Q: What surface of the target does the binder cover?

A: The target is the Aste57867_3145 protein of Aphanomyces stellatus, possibly just one domain of it. The binder, a nanobody, lies across the acidic end of a helix, the strand that follows, and a neighbouring loop and strand. All structures and outcomes here are computed predictions, and none comes from an assay.

Q: These are the sequences, each numbered consecutively, without an antibody numbering scheme.

Target: MTAREKSKEDVEKPPITRKRWAELNKVLDVQKKMMKLDGMPSSIAYSDLSWTMVEPIFEEYTIPYRPPKKDIDLNEMDGLYSCLLRFTKTFGRIFSGKEAKRLFFIAPILAYVSYLFGGNVQVLVEENVVGEKVHTNGRFEFVLRRGLKRICIVEAKKDDMDQGLAQNLVGCEALADVEQLDVVYGIVTNYTQWIFFKSEKDWIHQHNTTIQLDQDDLPAQESLRNIAEIIYGILSDDNESNNE

Starting nanobody: EVQLQASGGGFVQPGGSLRLSCAASGYTISKSTMGWFRQAPGKEREFVSAISGRGGDGTYYADSVKGRFTISRDNSKNTVYLQMNSLRAEDTATYYCAPLTLRLLTLTLGDYGYWGQGTQVTVSS

Predicted starting complex, target first:
Amino acid sequence: MTAREKSKEDVEKPPITRKRWAELNKVLDVQKKMMKLDGMPSSIAYSDLSWTMVEPIFEEYTIPYRPPKKDIDLNEMDGLYSCLLRFTKTFGRIFSGKEAKRLFFIAPILAYVSYLFGGNVQVLVEENVVGEKVHTNGRFEFVLRRGLKRICIVEAKKDDMDQGLAQNLVGCEALADVEQLDVVYGIVTNYTQWIFFKSEKDWIHQHNTTIQLDQDDLPAQESLRNIAEIIYGILSDDNESNNE
Amino acid sequence: EVQLQASGGGFVQPGGSLRLSCAASGYTISKSTMGWFRQAPGKEREFVSAISGRGGDGTYYADSVKGRFTISRDNSKNTVYLQMNSLRAEDTATYYCAPLTLRLLTLTLGDYGYWGQGTQVTVSS
């Protein structure tokens, strides 16, 4: 019953590394020097990244993907829809507010799906992810933890989805580094547009989809179900390296 | 300006082989990830295979074709190939090639403007 027996998976696996980290760190280190950062930490913040800075690194690794989906009971979906209806009626239309309003509409989707795991999935808010071998640091609006491992970074944006791509993809590298995971997941969303990533050593898999809004800015139930079931499937993905 | 033309399709019996070619003009493929897609009538476009521009072990195959299809490139001819062996009726589709790195992060798979006409593969006894 010792802690050594429960850490057996960590002992059995070689350290996780990815060939793209060397090229990524060259870009990150140059940007850090241009910002004249002399103190600690010795890395650059995610918020200082741009898509044009990192795009050449990631574009060679990115391929299409159909993420797993897992069915969600109709009663749970009705509850989520009812929550978003109330939020629309009381916070106003999603497009009339600032980025913080997007968080209010994204959070229920994450929470309702995470709830289905009976406490095994937690939504961490404003969570720091500090790379060790990947030279970047900062906070993300949401990070999803399954068991003892943070496995998914969620980047919420109002307008600048390209900035969201940069932060999310680099964040996935840092997460794979510090959690020592073969596979990590990323989500970039502004509530209506959703980009899903599965980030692994040789490929980054991407899936784009949307929530359709009706004339009253309420989500079409089928497109909302589609998003929720993708998230449920991703968090249910049975990857032995990610399981506890 | 970018033009990608798939060719080499045809009629073939189950178990047969075909080799598809994708010649590019207005676009240099040597440092780009290139992909093959297929679409059967009434079905969504399906991702089949990719070859990276970064060299080494940079190939990907969908599970439905793994072990039967081989993607390759000839940078001197600016061309990507798909060798299709042990063909099955379910491989019947129009096959398309596209560069993945220009469009993937901003568009859905169905919105690639580089698809061209594609090349028809028909597997029938």

How do they meet?

A: The nanobody's framework residues F37, F47 and Y60, with L100 of CDR3, cover the target's I63 and P64. Its T33 in CDR1 and R54 in CDR2 meet target E60, while T101 and L105 in CDR3 rest on target E59 and T62 respectively. Each step mutates the nanobody and is compared with the parent sequence, the best so far.

Q: What does T33N/G58I/R103K do?

A: Predicted affinity is lower. N33 keeps the hydrogen bond to the target's E60 backbone and adds one to T62. In CDR2, I58 reaches target D202 and W203, while K103 in CDR3 only grazes target E59. The added contacts do not explain the loss, and the starting sequence remains the parent.

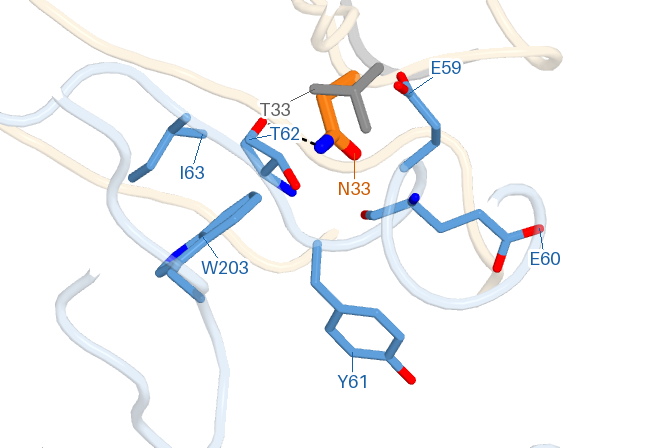
T33N is shown near target E60, T62 and W203, with the old side chain gray, the new one orange and target residues blue. Dashes in these pictures mark polar contacts in a single prediction; the discussion ignores those that don't recur across predictions.

Q: And G58L/T108D?

A: This pair is predicted to bind more tightly and becomes the parent sequence. Glycine 58 hardly reaches the target's W203, whereas leucine lies against Y61, D202 and W203. Position 108 in CDR3 has no lasting contact before or after. Leucine covering the aromatic patch is the likelier cause, though the mutations are not tested apart.

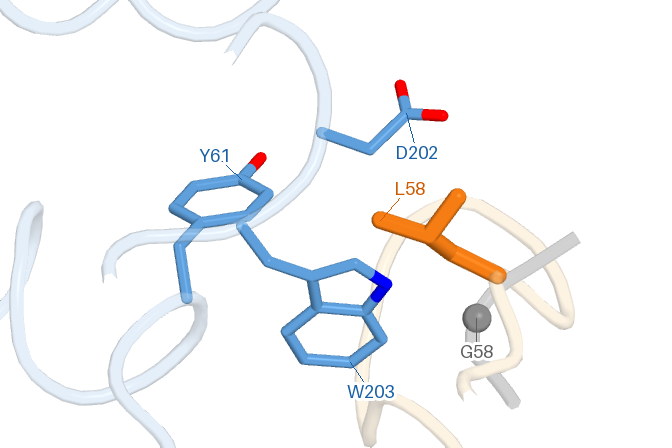
G58L is shown with target Y61, D202 and W203.

Q: How does A50M/L105V fare?

A: The score is essentially unchanged, so the parent sequence stays. M50 in CDR2 fills space against target I63 and W203, and the shorter V105 trades target T62 for Q206. The nanobody's S52 gains a hydrogen bond to target E60, but T33 and R54 lose theirs. The gains and losses may cancel.

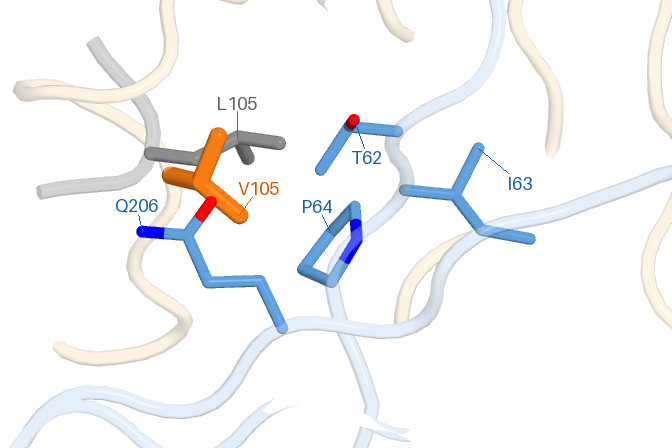
L105V is shown with target T62, I63, P64 and Q206.

Q: What about L58V/L100W?

A: It brings a large predicted loss and is dropped. No reliable bound arrangement emerges, so the new contacts are unknown. In the parent sequence, L100 sits on target I63, where tryptophan may be too bulky. Valine may also be too short to cover the aromatic patch as L58 does.

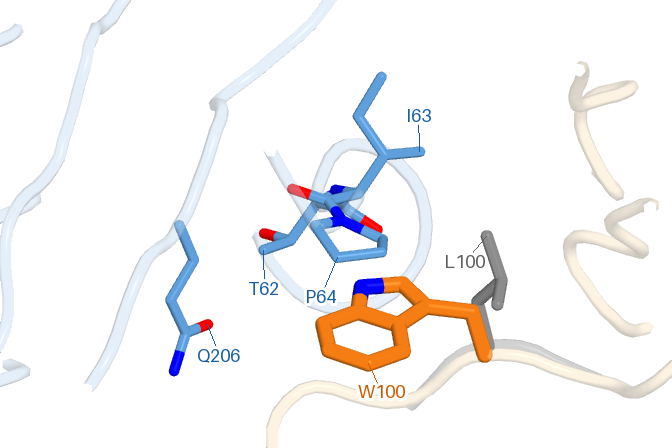
L100W is shown with target T62, I63, P64 and Q206.

Q: What happens with L100S/R103V?

A: Predicted affinity is far lower, and the parent sequence is kept. Again the nanobody cannot be placed with confidence. Serine takes away the hydrophobic side chain that covers target I63, and valine cannot make the salt bridge that R103 forms with target E55 in the parent. Either could be responsible.

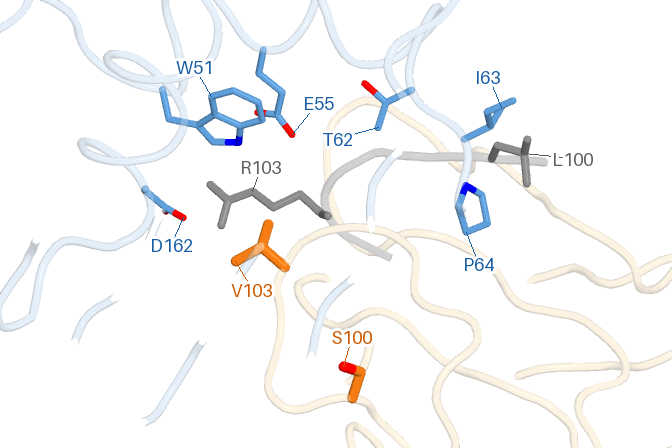
R103V and L100S are shown with target W51, E55, I63 and P64.

Q: And L107A/L109M, in CDR3?

A: Predicted binding is about level, and neither mutation is kept. L107 only brushes target N208, so alanine has little to give up. M109 rests on target P64 just as leucine does, which suggests that either hydrophobic side chain serves. The nanobody's L102 loses touch with target T62 at no evident cost.

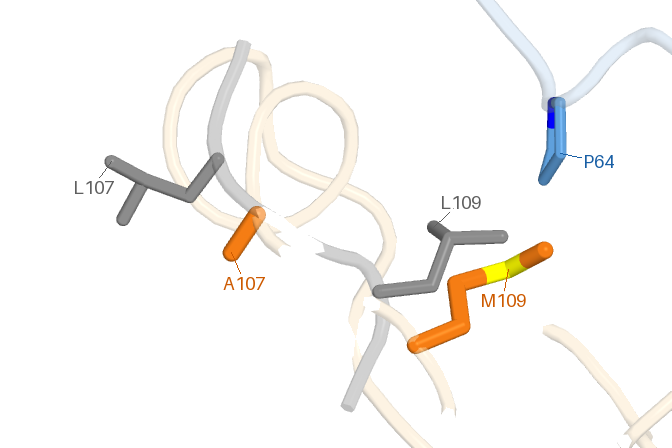
L109M and L107A are shown with target P64.

Q: What comes of S52D/T59S, in CDR2?

A: The variant is inferior by the score and is set aside. Like the serine before it, D52 barely meets target E60 and W203, but it brings negative charge toward an acidic residue. S59 lacks the backbone hydrogen bond that T59 makes to target W203. The nanobody's R54 also loses its backbone bond to E60, and L109 leaves P64, so the cost may be spread across the interface.

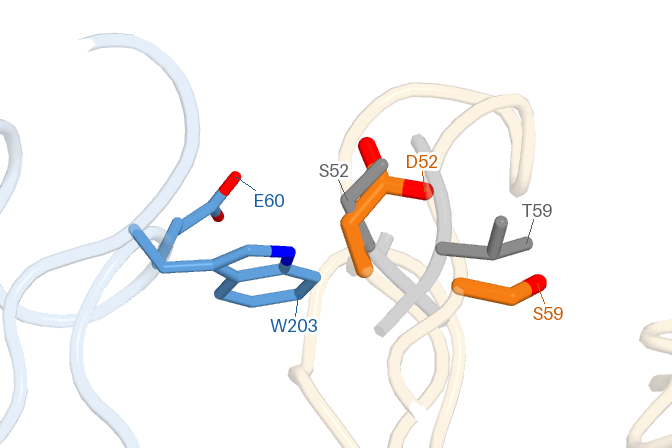
S52D and T59S are shown with target E60 and W203.

Q: What does G55D/L102S/T106R give?

A: It gives a predicted gain, and all three mutations enter the parent sequence. D55 in CDR2 forms a salt bridge with target K19. In CDR3, S102 exchanges leucine's packing on target W51, E59 and T62 for hydrogen bonds to E55 and E59. R106 gives up a backbone bond to target N208, but pairs with D162 and lies against L165. Matching opposite charges plausibly helps, although no single mutation can be credited.

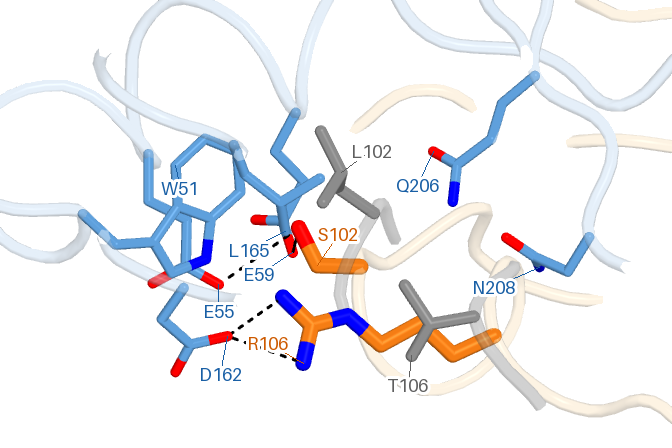
L102S and T106R are shown with target W51, E55, E59, D162 and L165.

Q: How about G53A/S102W?

A: Predicted affinity is higher, and this becomes the parent sequence. W102 nestles among the target's W51, E55, F58, E59, T62 and L169 while keeping hydrogen bonds to E55 and E59. Tryptophan offers both a broad hydrophobic ring and a hydrogen bond donor, which probably suits this partly aromatic, partly acidic pocket.

A53 in CDR2 packs against target E60 in place of glycine's backbone bond, and the nanobody's S52 and R54 also lose hydrogen bonds there. Its D57 gains a salt bridge with target K19. The tryptophan looks like the main contributor, but it is not isolated.

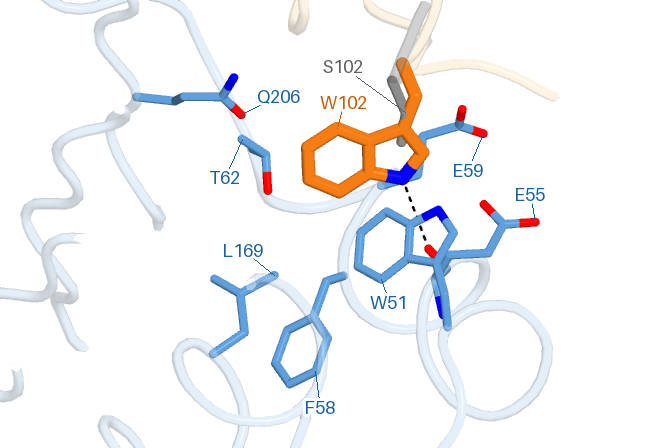
S102W is shown with target W51, E55, F58, E59, T62 and L169.

Q: What follows from R54E/L58I/D108Y?

A: The design is predicted to bind more weakly, so the parent sequence stands. Reversing the charge at 54 removes a salt bridge with target E60. I58 keeps target D202 and W203 but misses Y61, perhaps because it branches closer to the backbone than leucine. Y108 finds no stable partner, where aspartate only skims target N208.

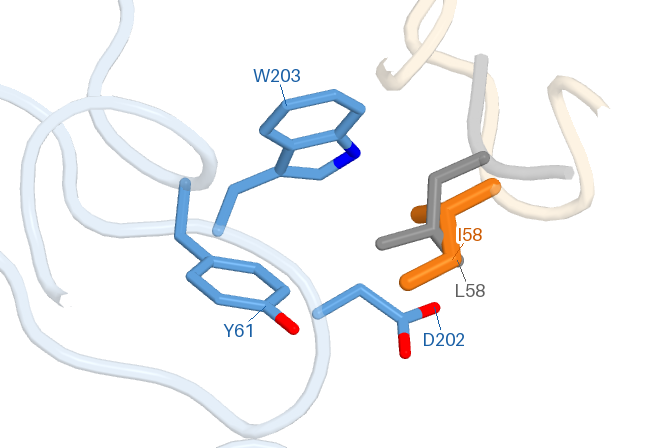
L58I is shown with target Y61, D202 and W203.

Q: And A53H/T101Y/L105P?

A: Predicted affinity falls, and the mutations are discarded. H53 and Y101 still touch target E60 and E59 respectively. P105, however, loses leucine's packing on target T62, I63 and P64 and its backbone bonds to Q206 and N208. Proline has no backbone NH to donate, which may contribute. The nanobody shifts, gaining hydrogen bonds to target E60 but losing the R54 and D57 salt bridges and W102's contact with target W51.

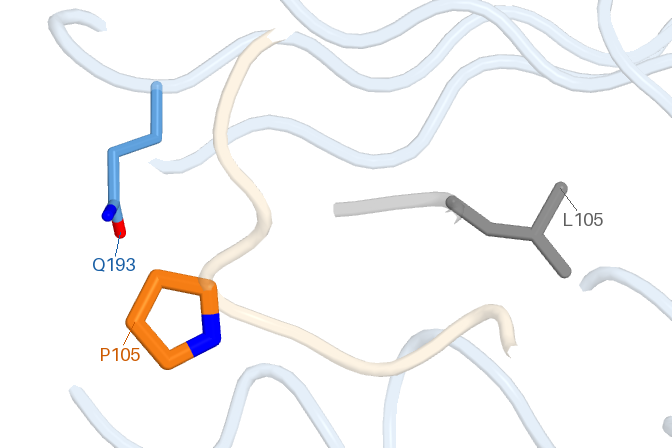
L105P is shown with target Q193, with the old binder laid onto the new pose.

Q: Where does L58E/L104V land?

A: It is inferior to the parent sequence by the score and is not kept. E58 still touches target D202 and W203, but loses Y61 and places its negative charge beside D202. Position 104 in CDR3 stays clear of the target with either residue, so repulsion and poorer packing at 58 are the likely causes.

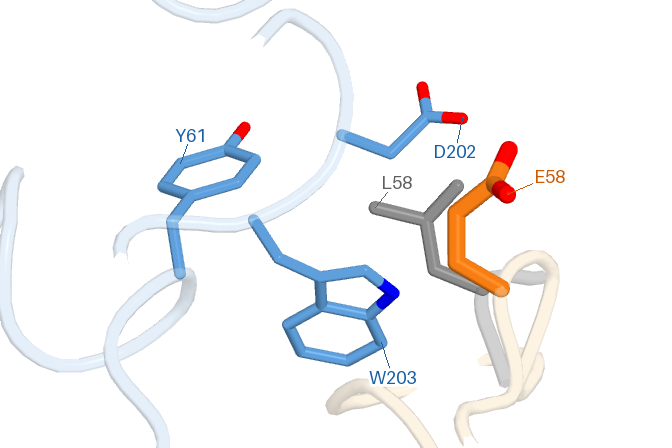
L58E is shown with target Y61, D202 and W203.

Q: What is the result of T33S/W102G?

A: The result is a predicted loss, leaving the parent sequence in place. S33 retains the bond to the target's E60 backbone but no longer packs on W203. Glycine vacates the pocket that W102 fills, leaving only a faint touch on target E59. The nanobody moves, and its L105 loses target I63 and the backbone bond to Q206. This fits an anchoring role for W102, though S33 may share the blame.

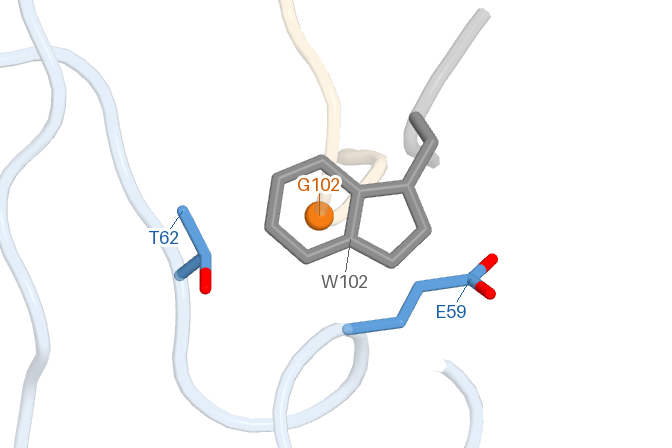
W102G is shown with target E59 and T62, with the old binder laid onto the new pose.

Q: And R54Y/L100S/L107I?

A: This variant is predicted to bind far more weakly and is rejected. It has no dependable binding position. Tyrosine cannot make R54's salt bridge with target E60, and serine removes L100's cover over I63 and P64, while L107 has little contact to lose. Every variant that replaces L100 suffers a large predicted loss, which points to that leucine, although it is never changed alone.

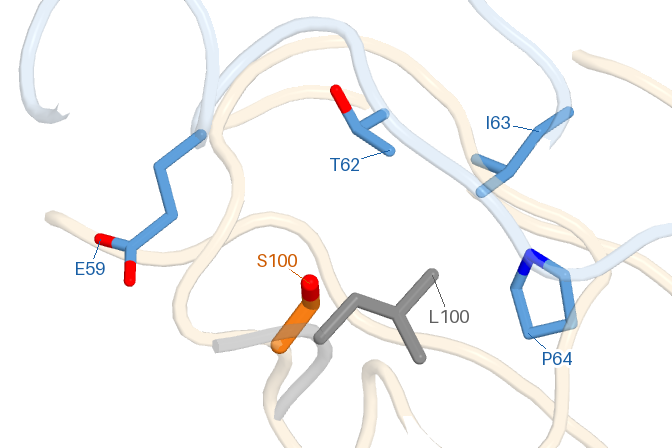
L100S is shown with target E59, T62, I63 and P64, with the variant laid onto the earlier design's pose.

Q: Which design comes out best?

A: The one reached with G53A/S102W, which carries G53A/G55D/G58L/L102W/T106R/T108D relative to the start. It is far superior to the starting nanobody by the score, and its interface is predicted with confidence.

Its sequence is: EVQLQASGGGFVQPGGSLRLSCAASGYTISKSTMGWFRQAPGKEREFVSAISARDGDLTYYADSVKGRFTISRDNSKNTVYLQMNSLRAEDTATYYCAPLTWRLLRLDLGDYGYWGQGTQVTVSS

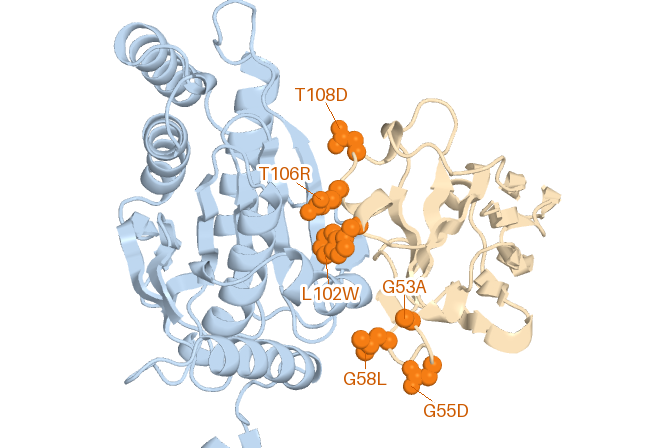
The whole final complex is shown with the target pale blue, the binder pale orange and side chains that differ from the start as orange spheres.

Q: What does this target want from a binder?

A: The predictions favor a hydrophobic centre, with the nanobody's L100, L105, F37, F47 and Y60 covering the target strand around I63 and P64. They favor tryptophan at 102 for the pocket lined by target W51, F58 and L169, and leucine at 58 against target Y61 and W203. Hydrogen bonds from the nanobody's T33 to target E60, T59 to W203, and L105 to Q206 and N208 complete the fit.

Around the edge they favor opposite charges: arginine at 54 for target E60, arginine at 106 for D162, and aspartate in CDR2, at 57 in the final model, for K19. Nanobody positions 107 and 109 appear more tolerant.

Since mutations come in groups, the cautions are inferences. The predictions argue against acidic side chains facing target E60 or D202, proline at 105, emptying the pocket at 102 and, most of all, replacing L100 with something much larger or small and polar.